# Editing a minibinder against a plant LRR receptor-like kinase

The target is a segment of a putative leucine-rich repeat (LRR) receptor-like serine/threonine-protein kinase from rosids: MREMFLSDTPLTGKIPDFIGNWTKLKRLRIQGNSFEGPIPSTFSQLISMESLRISDLANVSSSLDFIKDMKNLTDLVLRNTLISGSIPSYIEEYRSLETLDLSFNNITGRIPKALFNMNNLTALFLGNNSFYGPLPEEKK

The starting design is a 66-residue minibinder: MKDYGGNEYLKFLRIKDGKLPEFNEEEVKEIKENSEKILESKDGSSWYLPKTKEMYEKVLKKVLKE

The site centers on a short target strand, A123 to F125, which offers backbone hydrogen bonds. Target F116, L121, L124 and L135 form a hydrophobic patch, met by binder F12, I38, L39 and W47. The binder's second helix lies against target F125, and its terminal E66 forms a salt bridge with target R79.

All structures and binding outcomes here come from a structure prediction model, not from measurement. Each mutant is made from the best design so far and compared with it.

## 1. R14K

R14K leaves predicted affinity about the same. In the binder's first strand, arginine hydrogen-bonds to the backbone of target M118 and L121 and pairs with T122. Lysine keeps these contacts and adds the backbone of target N119, so either long, positive donor seems to suit this loop. The edit is not kept.

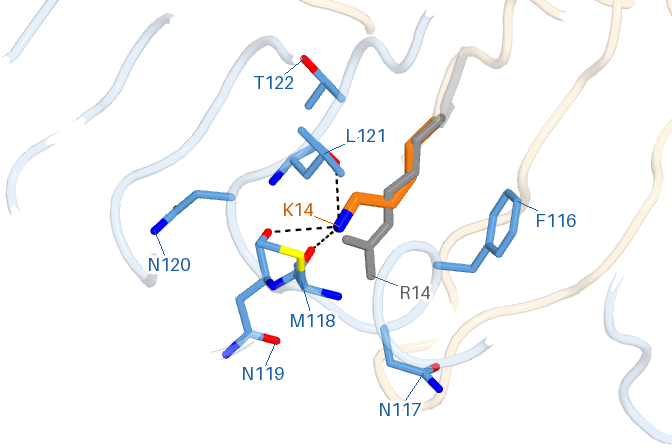
R14K near target M118, N119, L121 and T122, with the old side chain gray, the new one orange and target residues blue. These views use one predicted model apiece and draw its polar contacts as dashes; the description keeps to bonds found in a majority of the models.

## 2. F12K/L64M

F12K/L64M underperforms in silico and is dropped. Binder F12 normally sits against target F116, L124 and L135, while L64, in the second helix, touches target F125 and R53. The mutant cannot be placed reliably. A charge in the hydrophobic patch is a plausible cause, but the two edits are not separated.

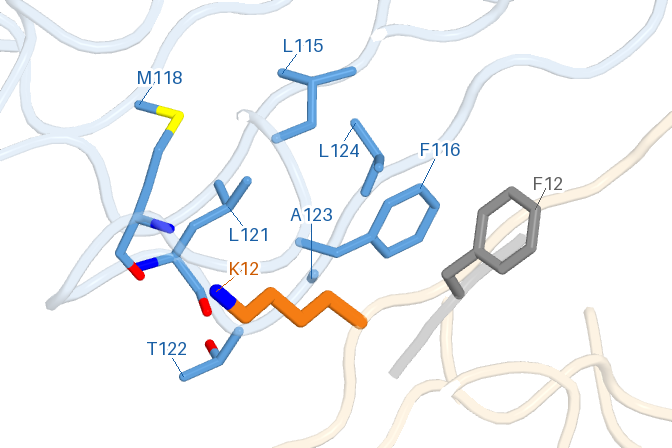
F12K, laid onto the earlier design's pose, near target F116, L121 and L124.

## 3. Y4R

Y4R comes out level in the prediction and is set aside. This binder loop residue trades packing against target P134 and L135 for contact with Y132, and binder K42 picks up target N117. The gains may simply offset the losses.

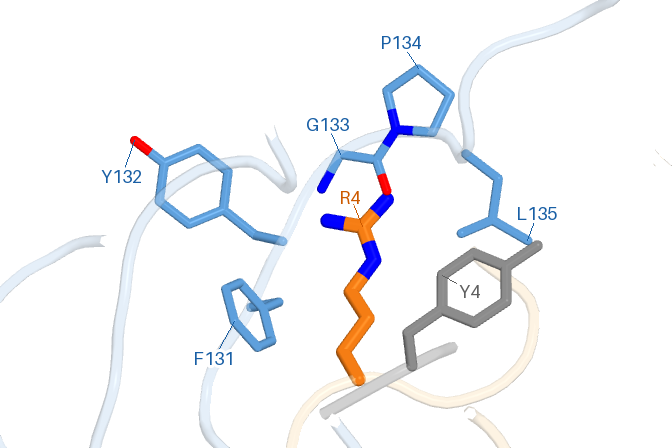
Y4R beside target Y132, P134 and L135.

## 4. G5Y

With G5Y, predicted affinity holds steady, so glycine stays. Its backbone hydrogen bond to target N129 gives way to tyrosine contacts with target F131 and Y132 and a bond to the G133 backbone. Covering more surface from this loop position brings no evident benefit.

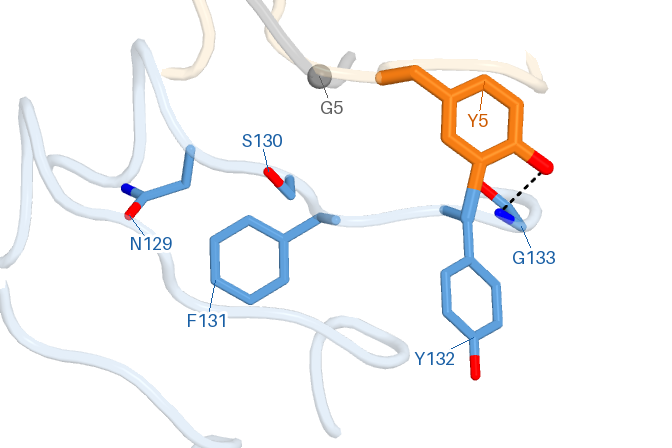
G5Y with target N129, F131, Y132 and G133.

## 5. E8Y

E8Y performs on a par in silico and is not retained. The binder's loop glutamate only grazes target G127 and N128, whereas tyrosine rests against N128. Binder D3 and R14 also gain contacts, apparently too minor to matter.

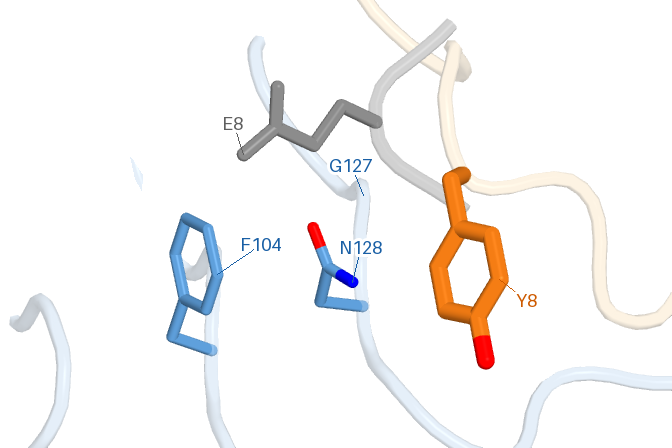
E8Y near target F104, G127 and N128.

## 6. E40D

E40D is predicted to leave binding essentially unchanged. Binder E40, in the second strand, lies close to the like charge of target E138, which the shorter aspartate hardly reaches. That repulsion may cost little, although aspartate is still negative and so only partly tests the idea. E40 stays.

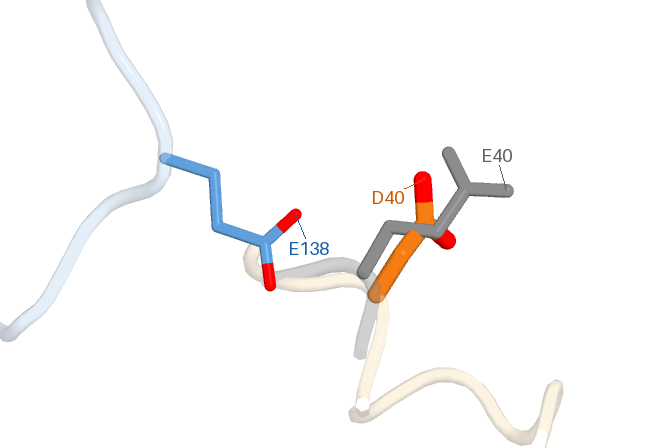
E40D and target E138.

## 7. E8M

E8M ties in the prediction, leaving the starting design in place. Methionine skims target G127 and N128 much as glutamate does. Binder N7 loses its backbone bond to target N128, while binder R14 gains a bond to target N119. Position 8 seems tolerant here, accepting acidic, aromatic and flexible nonpolar side chains.

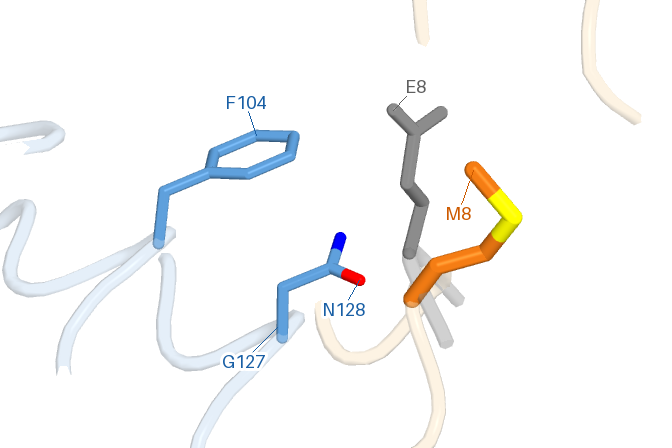
E8M beside target F104, G127 and N128.

## 8. L10D

L10D is predicted to boost binding greatly and becomes the best design so far. The binder's loop leucine lies against target L126 and makes backbone bonds with L126 and G127. Aspartate gives these up and only brushes target F125.

The gains lie elsewhere in the loop. Binder Y4 now touches target I111 and pairs its backbone with G133, and binder G6 takes over from N7 in bonding to target N128. Farther off, binder L60 loses target F125. Aspartate probably favors a different loop shape that seats the preceding residues better.

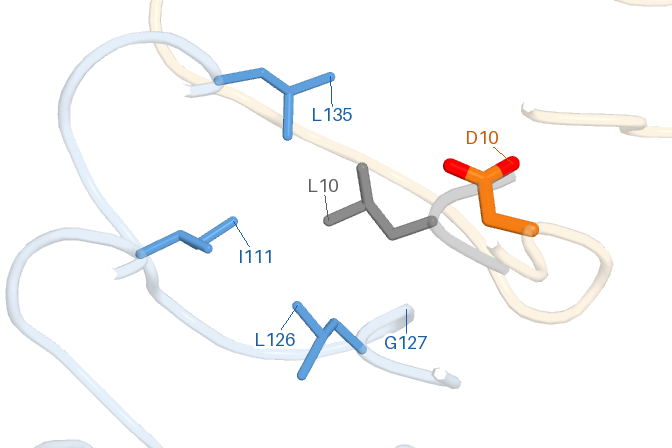
L10D with target I111, L126, G127 and L135.

## 9. D10N/L20R

With D10N/L20R, predicted affinity falls sharply, and both edits are discarded. Binder L20, in a loop, scarcely meets target T122, while arginine hydrogen-bonds to target E98, T99 and T122. Asparagine restores position 10's backbone bonds to target L126 and G127, but binder Y4 and G6 lose theirs, and binder E8 leaves target F104. A return toward the old loop arrangement could explain the loss, though L20R may contribute despite its added bonds.

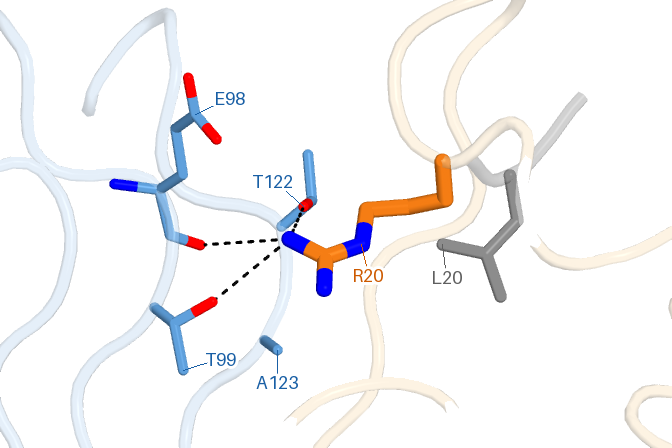
L20R near target E98, T99 and T122.

## 10. G5S/E30D

G5S/E30D comes out ahead in the prediction, and both edits carry forward. Neither binder position, 5 in the loop or 30 in the first helix, holds a steady target contact before or after. Binder L60 regains target F125, but the contacts do not show why, or which edit helps.

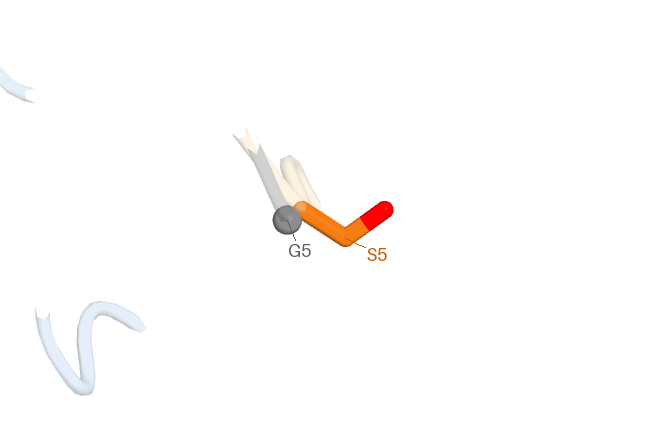
G5S, with no target residue close enough to be drawn.

## 11. F12D/V59K

F12D/V59K underperforms badly in silico and is rejected. Binder F12 had been nestled among target F116, L124, L126 and L135, with binder V59, in the second helix, against target F125. No dependable binding arrangement emerges for the mutant. Both edits put charges on hydrophobic contacts, so either could be responsible.

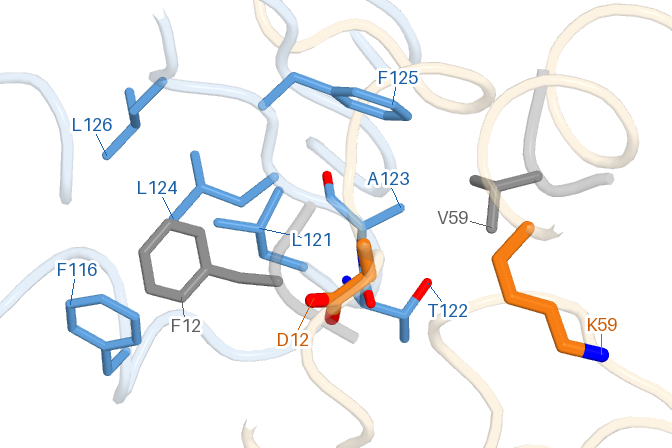
F12D/V59K, laid onto the earlier design's pose, near target F116, L124, F125 and L126.

## 12. W47Y

W47Y is predicted to diminish binding severely, so tryptophan stays. From the binder's third strand, W47 spans target F116, L121, T122 and L124 and hydrogen-bonds to the F116 backbone. With tyrosine, the binder's placement becomes uncertain. Although tyrosine is also an aromatic donor, it probably cannot match the indole's breadth and bonding geometry.

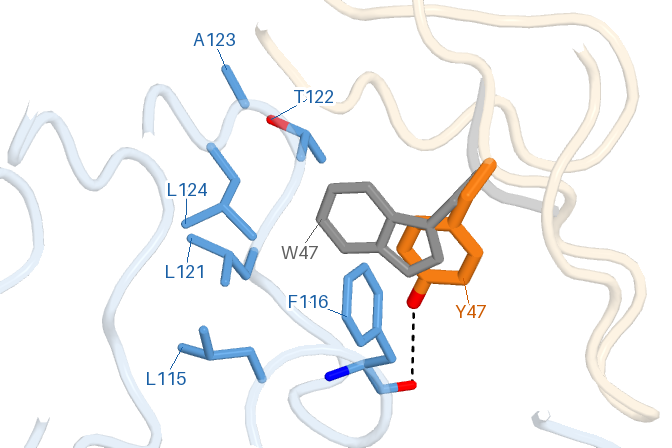
W47Y among target F116, L121, T122 and L124.

## 13. N7A/L49V

N7A/L49V comes out far behind in the prediction and is dropped. Binder N7, in the loop, lightly touches target G127 and N128, and binder L49, in the third strand, grazes target L135. Neither smaller replacement keeps a steady contact. Binder Y9 and V63 gain packing, but Y4 and G6 lose their backbone bonds to the target, and E8 loses target F104. One or both original residues may support the loop's shape.

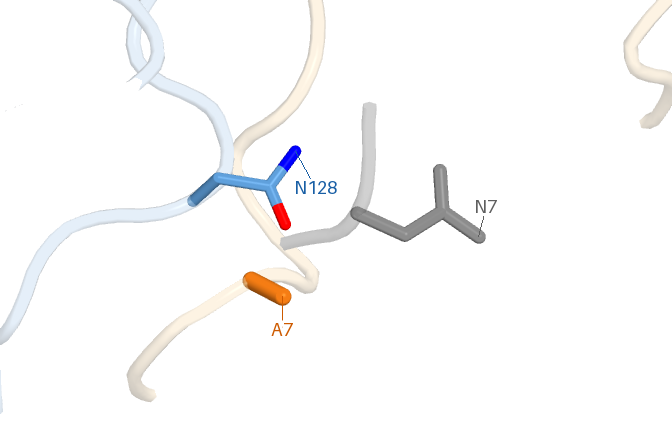
N7A beside target N128.

## 14. K11M/R14Q

Predicted affinity falls with K11M/R14Q, and neither edit is kept. Methionine touches target F125 as lysine does. Glutamine retains position 14's hydrogen bonds but stops packing against target T122. Binder L39 and K42 lose target P136 and N117, respectively, while binder Y4, Y56 and V63 gain contacts. Since R14K is tolerated earlier, positive charge or reach at 14 may matter, but K11M cannot be excluded.

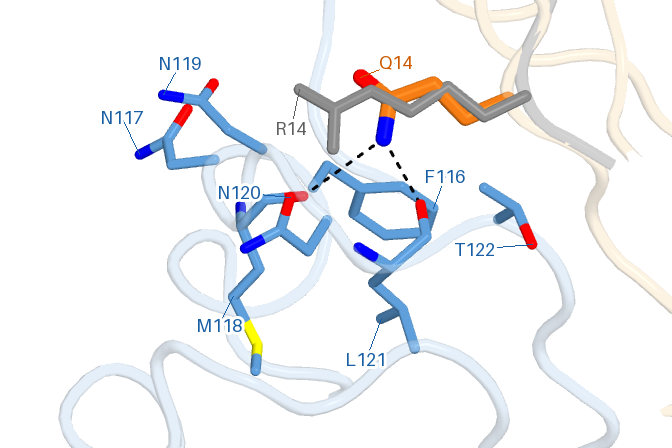
R14Q near target M118, L121 and T122.

## 15. F12L

F12L underperforms in silico, so phenylalanine remains. Leucine keeps the backbone pairing with target L124 and contacts with F116, L124 and L135, but misses L126, which binder Y4 now touches. Binder D3, G6 and L60 also lose contacts. This lone edit suggests that hydrophobicity is not enough, and that the larger, flat ring fills the patch better.

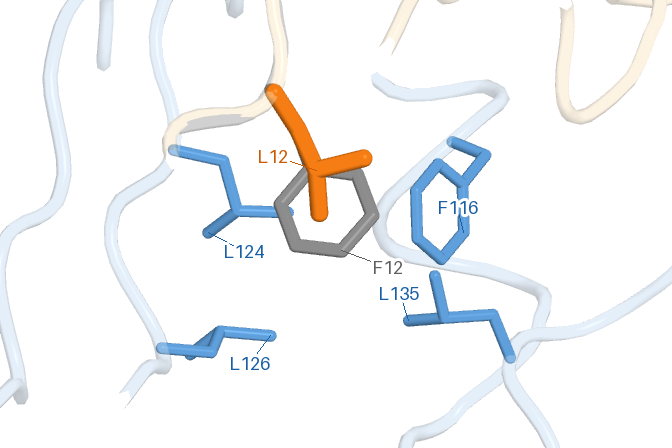
F12L among target F116, L124, L126 and L135.

## 16. K11V

With K11V, predicted affinity rises, and the edit is kept. Both residues lie against target F125, just ahead of the binder's first strand, so the contacts alone do not explain the gain. Beta-branched valine may favor an extended backbone beside binder F12. Neither lysine nor methionine is branched this way, though methionine is only tested alongside R14Q.

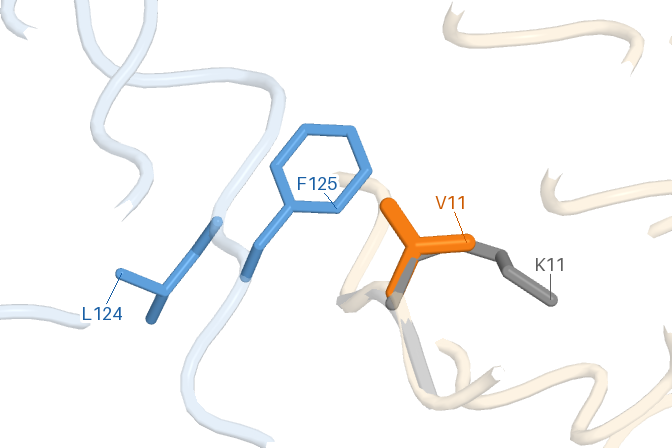
K11V beside target L124 and F125.

## The final design and what the target wants

The best design overall is G5S/L10D/K11V/E30D, far ahead of the start in the prediction and with a confidently modelled interface: MKDYSGNEYDVFLRIKDGKLPEFNEEEVKDIKENSEKILESKDGSSWYLPKTKEMYEKVLKKVLKE

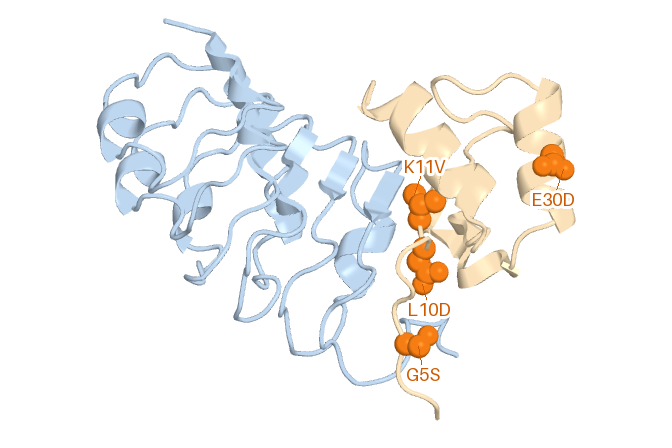
The final complex, with the target pale blue, the binder pale orange and side chains that differ from the start as orange spheres.

The predictions favor a binder strand paired with target T122 and L124, with large aromatics, F12 and W47, covering the patch around target F116. Binder position 14 suits a long, positive donor, arginine or lysine, facing the backbone of target M118 and L121. Target F125 takes hydrophobic packing from binder V11, Y56, V59, L60 and L64. They also favor aspartate at binder position 10, apparently because it lets Y4 and G6 pair with target G133 and N128.

On this computed evidence, avoid shrinking either aromatic anchor. The paired edits also argue, less firmly, against charges at binder positions 12 and 59 and against trimming N7 and L49. Extra contacts alone, as with G5Y and E8Y, need not raise predicted affinity.